# Nanobody variants against Aste57867_19353

The target was the Aste57867_19353 protein from the Saprolegniaceae, and the sequence used may represent a single domain of it. The binding site combined two helical stretches with the loop that followed each, and the binder was a nanobody (VHH). All structures were modelled, so every effect on binding is a prediction rather than a measurement.

Target sequence: MKRAEAIEYFQGRCARNPCDEDALHNLSVLYKSMGDMDQYQRYARMALLSNRGTHEHANELGLALMAQGKFDQAADQFQSALAANPSYGPSHMNLSALKARRGLYREALTHAEDALKCMPEDVPALRNMGKILDMLGRTQDAVAVNKRALALAPTDAALAHKISLQSVSRGENAQAHAHYDQYRRILGKKVDLKI

Starting nanobody: ELQLVESGGGLVQAGGSLTVSCAASGFTFSSNNTGWSRQAPGKERELVAMIGKDGITAYADTVEGRFTISRDNAKNTLYLQMNSLKPEDTAMYYCYANVDRPGSKREYTDVYWGQGTQVTVSG

Predicted complex (target, then binder):
Amino acid sequence: MKRAEAIEYFQGRCARNPCDEDALHNLSVLYKSMGDMDQYQRYARMALLSNRGTHEHANELGLALMAQGKFDQAADQFQSALAANPSYGPSHMNLSALKARRGLYREALTHAEDALKCMPEDVPALRNMGKILDMLGRTQDAVAVNKRALALAPTDAALAHKISLQSVSRGENAQAHAHYDQYRRILGKKVDLKI
Amino acid sequence: ELQLVESGGGLVQAGGSLTVSCAASGFTFSSNNTGWSRQAPGKERELVAMIGKDGITAYADTVEGRFTISRDNAKNTLYLQMNSLKPEDTAMYYCYANVDRPGSKREYTDVYWGQGTQVTVSG
């Protein structure tokens, strides 16, 4: 009901003004939340076409295309966003992740480094770099980056577990135990029942 | 003075094809985001197709694969080629342009519309 009312509201705004960027963007977000990736991509493209080429809109279209598996088109949009704003960290991170999905890990690392220059405390960017470093066989560097991410997101059980496993593989038993204990605490932590 | 004039509408049988056009004066299509909307009897106007300054296009799901938007910069004319027409495509077709005005804040009232051209699909 509320979602259907919101769709109808924004569709009415688009009927009155097909260049209503806000309405087109909100429709894209609604369809994304519904899992309708075709409509998400369609409205994200319309929103980009209704404004004067902002890097944020190009980045959003890139995300929509990536969700549809249209990887070459997604890369073009992330690069277009970077042409408009070369220091736009989100597009560097998205392009890095896309390159990594395609096995292009050296290229992915270059963009991951640029993303972290722009967003040094962004946990998703740090996790992305950790994955790329692992795939390149640079496990010690991956652990360092994952520890930075865990310090910023100390309740991330998957990250604590990942560091524990990496530490075992490197023979670093004290670190492995410490992060496994952290992983177990995060999983076992319960809300105190107090009045 | 900004003006948009549609033409080329008419009666066509289901499964047929028709091209409508829109001539602009007072601005250029190539410098602006433009497109087509339609309004069927008793319904709200709906977006059909858009074309950006760089030639990138977008289509409503109901027409994608059947309709093609294009622009002739030399004639300053916008086109909508409609193939595989269905009775539900019957509507008044309007072209529009989002044209910047110096010193104005972006508002919904900055969109210019033509008078429309009727397309009727019998079948």

At the start, the nanobody's CDR2 and nearby framework lay along the target helix carrying Gln39, Arg42, Arg45, Met46 and Leu49. Binder Asn33 in CDR1 and Asp100 in CDR3 reached the target loop running from Ser50 to Arg52. Binder Tyr96, Asn98, Val111 and Trp113 gathered around Pro18 and Cys19 in the other target loop.

Each trial applied one or more mutations to the best design so far, called the incumbent, and was compared with it. Mutations were carried forward only when the variant became the new incumbent.

## CDR1 and CDR3 at the target loops

Trial 1 combined Y96V and R106P in CDR3, and the modelled interaction became far weaker. Binder Tyr96 had rested against target Pro18 and Cys19, whereas binder Arg106 had no consistent partner. The variant could not be placed reliably on the target, so its contacts were unknown. Losing the aromatic ring, constraining the loop with proline, or both could have been responsible.

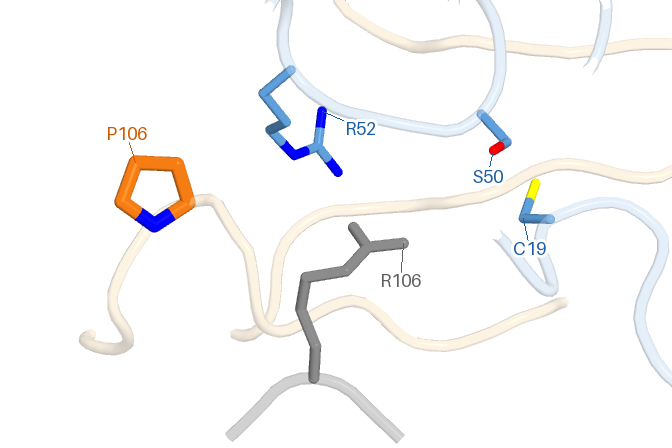
R106P near target Cys19, Ser50 and Arg52, with the variant laid onto the earlier design's pose, the old side chain in gray, the new one in orange and target residues in blue. In every panel, a dashed line is a polar contact in that particular model; a bond that most other predictions lack is treated as absent in the text.

Trial 2 paired N33P in CDR1 with Y108F in CDR3, giving a stronger modelled interaction and a new incumbent. Binder Asn33 had leaned on target Leu49 and hydrogen-bonded to the backbone of Leu49 and Asn51. Proline instead lay against target Ser50, Asn51 and Arg52. Binder Tyr108 had only grazed target Asn17, and phenylalanine made no lasting contact. Target Arg52 also lost its packing with binder Asp100 and was no longer near the like charge of binder Lys53. A compact, rigid ring may have suited this loop, but neither mutation was tested alone.

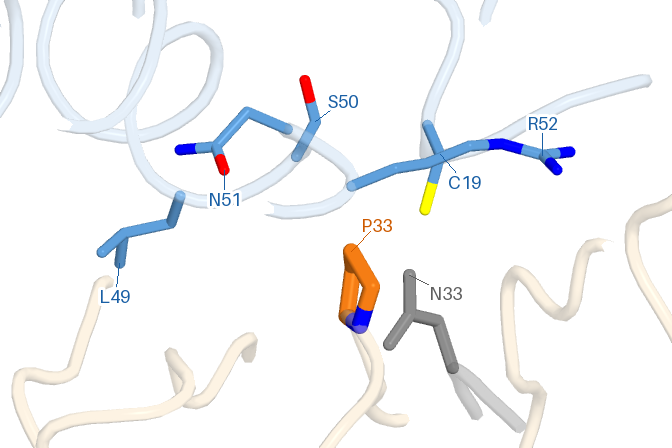
N33P beside target Cys19, Leu49, Ser50, Asn51 and Arg52.

With Y96L and V99Q in trial 3, the modelled interaction weakened sharply. In the incumbent's CDR3, Tyr96 had covered target Pro18 and Cys19, while Val99 had no stable contact with the target. No dependable binding arrangement emerged for the variant, so the loss could not be traced to particular contacts.

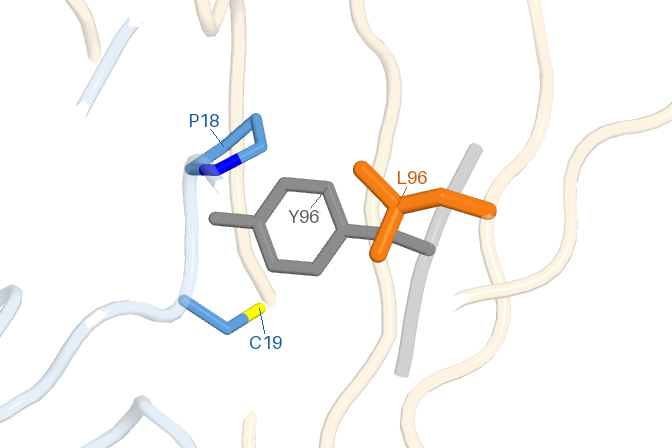
Y96L with target Pro18 and Cys19.

Trial 4 made Y96L alone, which weakened the modelled interaction. Leucine still reached target Pro18 but not Cys19, suggesting that it could not replace the broad face of tyrosine. Binder Met50 and Val111 lost their packing on target Met46 and Pro18, respectively, although binder Asn98 gained a backbone hydrogen bond to target Asn51. The decline was milder than in trial 3, implying that V99Q had added to the damage there.

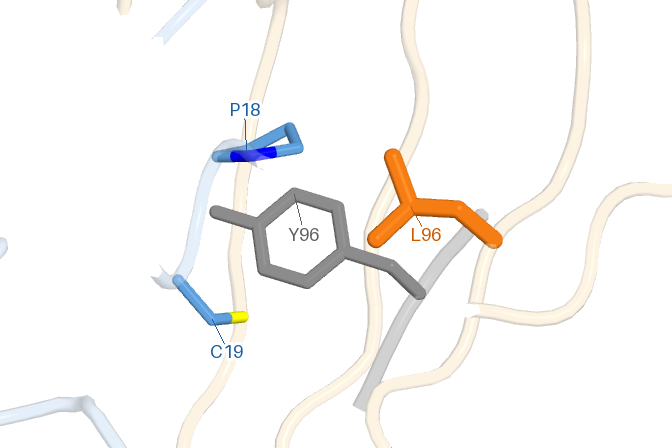
Y96L as a single mutation, next to target Pro18 and Cys19.

In trial 5, D100K left the modelled interaction about the same. Binder Asp100 had formed a salt bridge with target Arg52, which lysine only brushed. Since even a charge reversal was tolerated at this CDR3 position, the bridge probably contributed little overall.

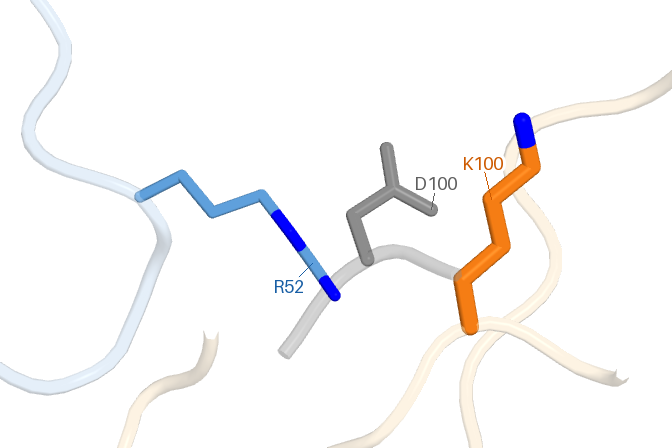
D100K opposite target Arg52.

## The helix face and neighbouring loops

Trial 6 introduced I56L in CDR2, and the modelled interaction grew stronger. Isoleucine had contacted target Leu49, and leucine kept that contact while also reaching target Arg45. The two side chains are the same size, but leucine branches farther from the backbone, which may have let it span these residues on successive helical turns. The variant became the incumbent, now carrying N33P, Y108F and I56L.

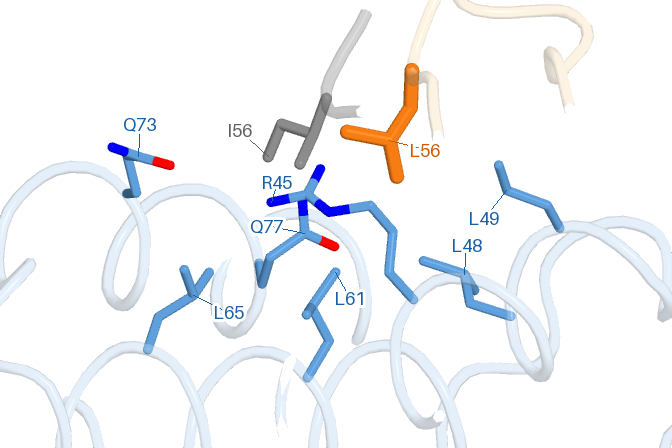
I56L among target Arg45, Leu48, Leu49, Leu61, Leu65, Gln73 and Gln77.

Y96V, made alone in trial 7, produced a weaker modelled interaction. Like leucine at this position, valine retained target Pro18 and lost Cys19. Binder Pro33 shifted its packing from target Arg52 to Cys19, and binder Val111 picked up target Asn17, while binder Glu44 and Met50 parted from target Ala15 and Ser50, respectively. Both aliphatic replacements thus pointed to a preference for the larger aromatic side chain.

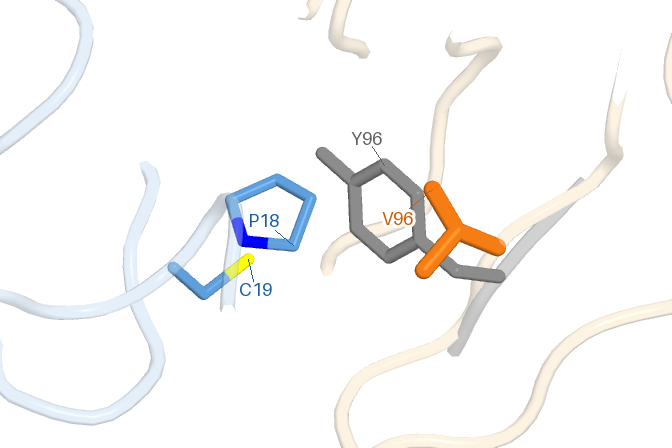
Y96V facing target Pro18 and Cys19.

Trial 8 tested D100P, with essentially no change in the modelled interaction. The binder's salt bridge to target Arg52 again gave way to a glancing contact. Together with the lysine result, this suggested that position 100 did not need a negative charge.

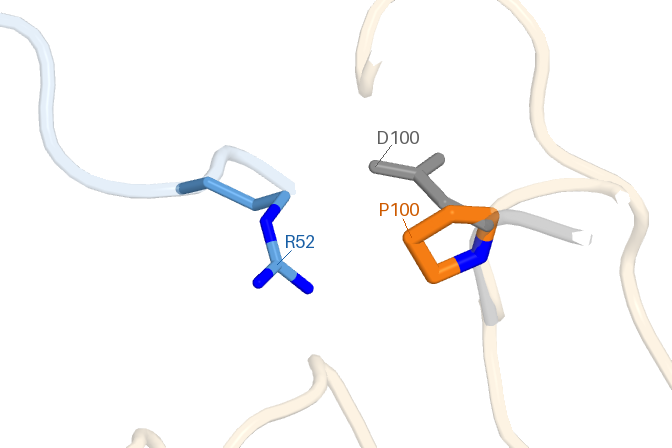
D100P alongside target Arg52.

The modelled interaction weakened in trial 9, which combined P33H and V99Y. Histidine kept proline's contacts with target Ser50 and Arg52, and it also packed against target Leu49 and hydrogen-bonded to its backbone. Binder Val99 had skimmed target Arg52, whereas tyrosine found no regular partner. Binder Glu44 lost target Ala15, and binder Met50 lost target Ser50. Histidine resembled the original asparagine in bonding to the target backbone, and both appeared in designs that trailed their proline counterparts, but a second mutation clouded each comparison.

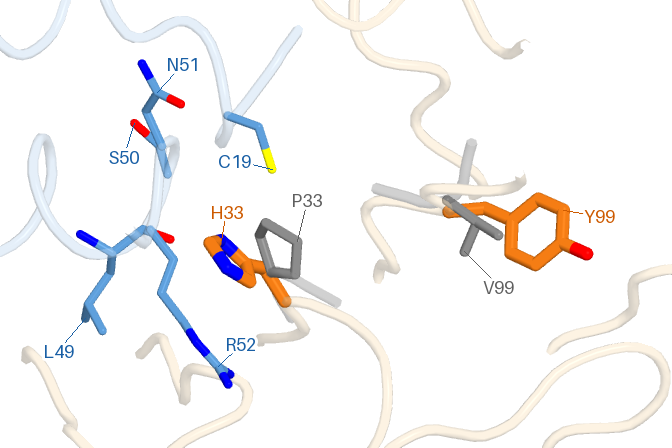
P33H and V99Y with target Cys19, Leu49, Ser50, Asn51 and Arg52.

## CDR3 between target Cys19 and Arg52

Trial 10 brought together N98F and R106E, and the modelled interaction stayed roughly level. Binder Asn98 had touched target Cys19 and used its backbone to hydrogen-bond to target Arg52. Phenylalanine preserved only the Cys19 contact. Binder Arg106 had sat near the positive charge of target Arg52, while glutamate made no persistent contact. This pair alone could not distinguish two neutral mutations from two that cancelled.

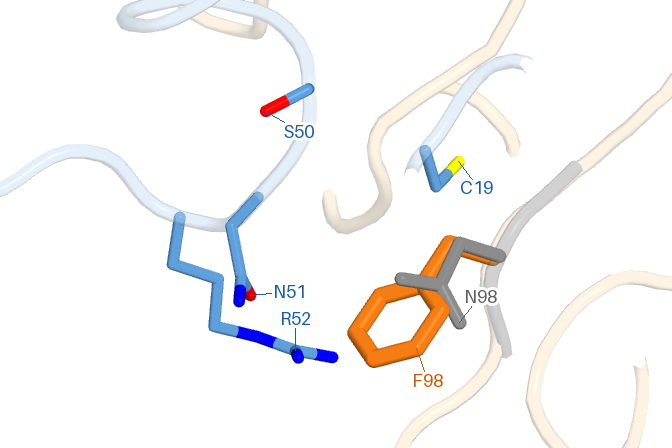
N98F near target Cys19, Ser50, Asn51 and Arg52.

Trial 11 isolated R106E and made no appreciable difference to the modelled interaction. The mutation removed a like charge from the vicinity of target Arg52, but glutamate formed no salt bridge in return. Any repulsion had therefore probably been minor, and N98F appeared to have been close to neutral as well.

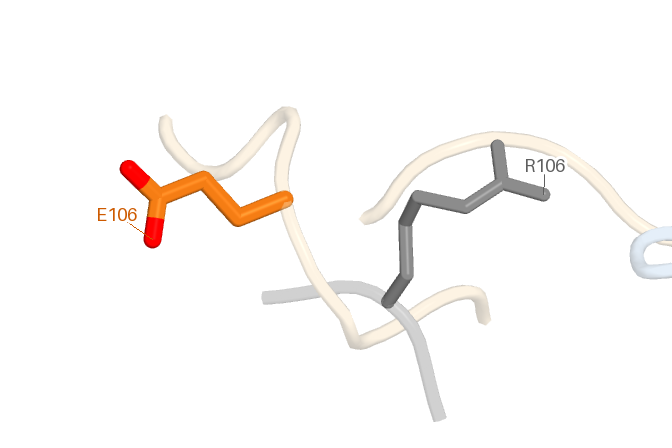
R106E, with the old binder laid onto the new pose and no target residue close enough to be drawn.

N98S, in trial 12, strengthened the modelled interaction and was carried forward in a new incumbent. Serine stayed against target Cys19 and exchanged the backbone hydrogen bond to target Arg52 for backbone and side-chain bonds to Asn51. New packing joined binder Leu47 to target Pro18, binder Leu56 to target Leu48, and binder Thr109 to target Asn51. Meanwhile, binder Pro33, Met50 and Ala58 released target Arg52, Ser50 and Met46, respectively. Such scattered changes suggested that the smaller side chain let the nanobody settle differently across the site.

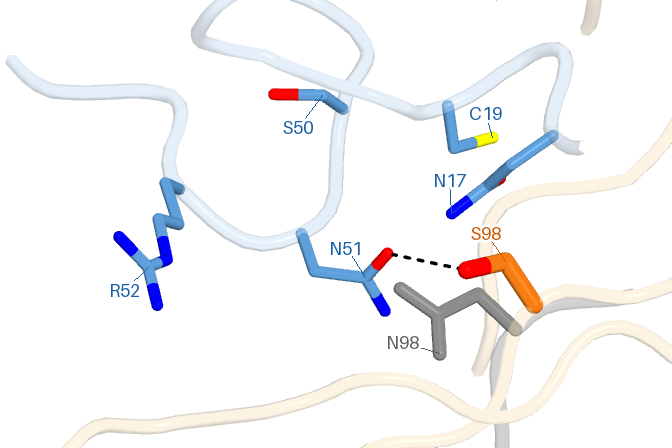
N98S amid target Asn17, Cys19, Ser50, Asn51 and Arg52.

Trial 13 coupled D100H with E107Y, and the modelled interaction came out weaker. Binder Asp100 had by now been resting on target Asn51, a contact that histidine did not maintain. The backbone of binder Glu107 had hydrogen-bonded to target Arg52, whereas tyrosine simply lay against that residue. Binder Ala58 regained target Met46, but binder Glu44 and Leu56 lost target Ala15 and Leu48. Removing two acidic side chains near a basic site may have mattered, though the cost could not be assigned to either mutation.

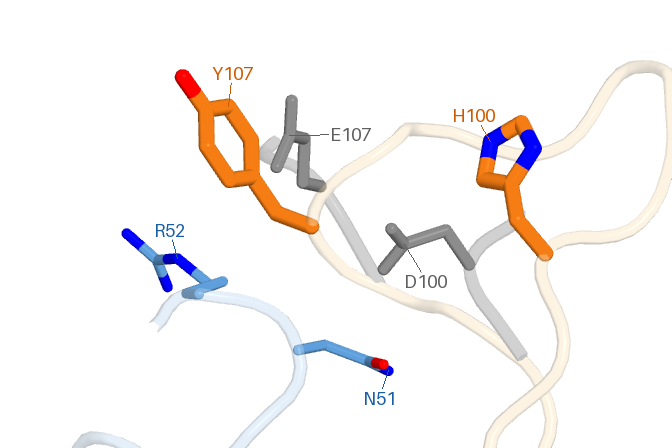
E107Y and D100H beside target Asn51 and Arg52.

S98R made the modelled interaction weaker in trial 14. Arginine still met target Cys19, but a hydrogen bond to the backbone of target Ser50 replaced serine's bonds to Asn51. Binder Leu47, Thr109 and Val111 lost their respective contacts with target Pro18, Asn51 and Asn17. A new hydrogen bond from binder Asn32 to target Arg52, with restored packing by binder Met50 and Ala58, did not compensate. The long side chain may have prevented the seating that serine allowed.

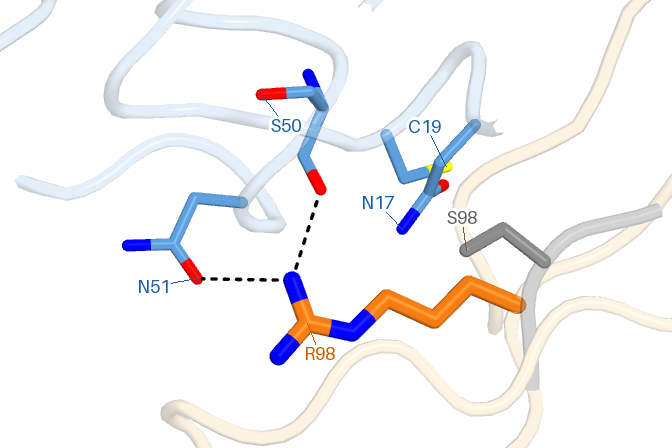
S98R with target Asn17, Cys19, Ser50 and Asn51.

After S98G in trial 15, the modelled interaction was much as before. Glycine made no hydrogen bonds to target Asn51 and scarcely reached Cys19. Binder Tyr96 and Thr109 gained packing on that cysteine, and the Thr109 backbone bonded to target Asn17, while binder Leu47 and Leu56 lost target Pro18 and Leu48. Because glycine matched serine, small size explained the results at position 98 better than hydrogen bonding did. The incumbent kept serine.

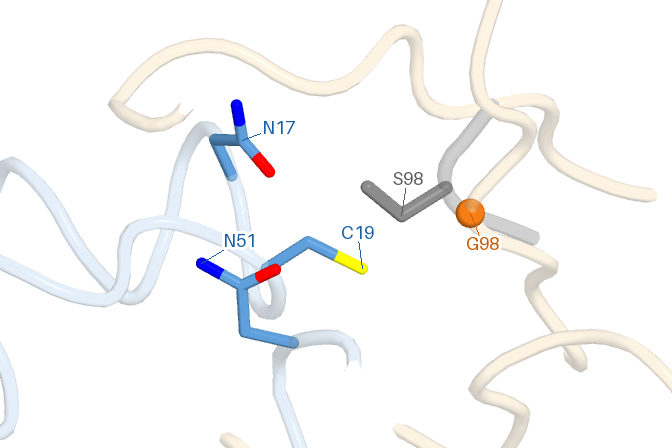
S98G next to target Asn17, Cys19 and Asn51.

## The margins of CDR2 and CDR3

Trial 16 made T57A in CDR2, and the modelled interaction held steady. Both threonine and alanine had only marginal contact with target Arg45 and Leu49, which probably explained the tolerance. Nearby, binder Met50 gained target Cys19 and binder Ala58 gained target Met46, while binder Leu56 lost target Leu48.

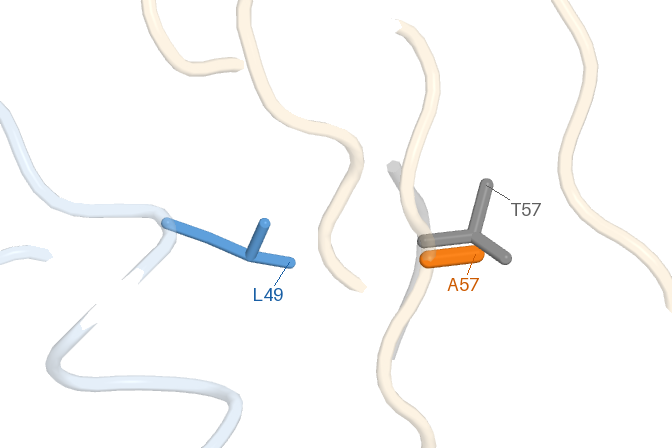
T57A near target Leu49.

In trial 17, E107W and T109H together weakened the modelled interaction. Tryptophan lay against target Arg52 without the backbone hydrogen bond that binder Glu107 had made. Binder Thr109 had hydrogen-bonded to target Asn17 and rested on Asn51, but histidine merely grazed Asn17. Binder Asp100 gained a hydrogen bond to target Asn51, and binder Leu47 and Leu56 lost target Pro18 and Leu48. The bulkier rings may have disturbed the polar contacts of this CDR3 segment, although their separate effects remained unknown.

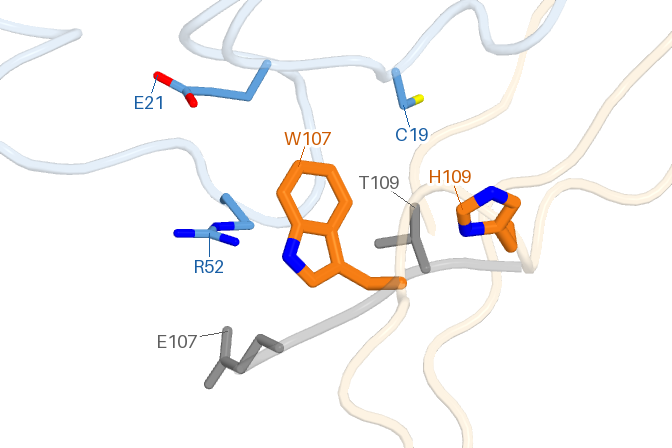
T109H and E107W near target Cys19, Glu21 and Arg52, with the old binder laid onto the new pose.

Trial 18 introduced V111I, leaving the modelled interaction effectively unchanged. Binder Val111 had contacted target Asn17, and isoleucine contacted the adjacent Pro18 instead. The extra carbon apparently traded one modest contact for another, and the mutation was not carried forward.

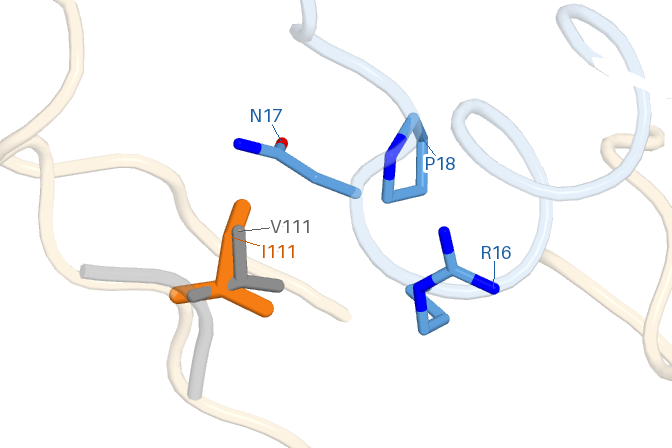
V111I alongside target Arg16, Asn17 and Pro18.

## The whole interface

The best design overall was the incumbent from trial 12, which carried N33P, I56L, N98S and Y108F. Its modelled interaction was far stronger than that of the starting nanobody, and its interface was predicted with moderate confidence.

Final nanobody: ELQLVESGGGLVQAGGSLTVSCAASGFTFSSNPTGWSRQAPGKERELVAMIGKDGLTAYADTVEGRFTISRDNAKNTLYLQMNSLKPEDTAMYYCYASVDRPGSKREFTDVYWGQGTQVTVSG

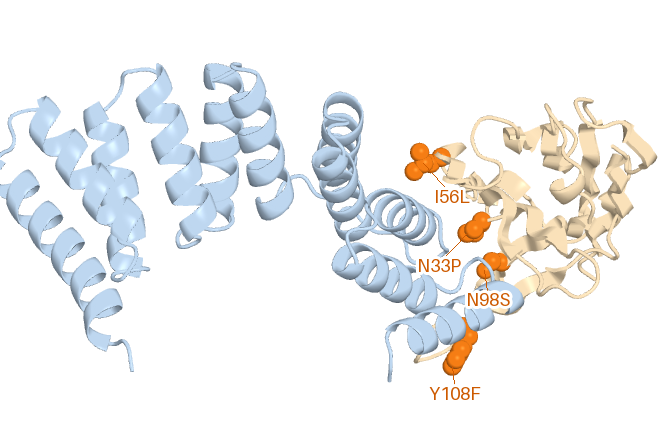
The whole final complex, with the target in pale blue, the binder in pale orange and the side chains that differ from the start as orange spheres.

Along the target helix, the predictions favored leucine over isoleucine at binder position 56, where it ended up against target Leu48 and Leu49. Binder Leu47, Met50 and Ala58 supplied further nonpolar packing. At the helix's polar end, binder Asp61 hydrogen-bonded to target Gln39, while target Arg42 met the backbone of binder Tyr59 and formed a salt bridge with binder Glu64. These supporting residues were never mutated, so their importance was inferred from contacts alone.

At the target loops, the predictions favored tyrosine at binder position 96, which shared target Pro18 with binder Trp113, and a small residue such as serine or glycine at position 98. Proline at binder position 33 was favored in combination with Phe108. The predictions argued against smaller aliphatic side chains at 96, arginine at 98, and the paired mutations that put bulky rings at 107 and either 100 or 109. Reversing the charge at binder position 100 or 106 made little difference, so side-chain size and shape appeared to be better guides to predicted binding than charge matching with target Arg52.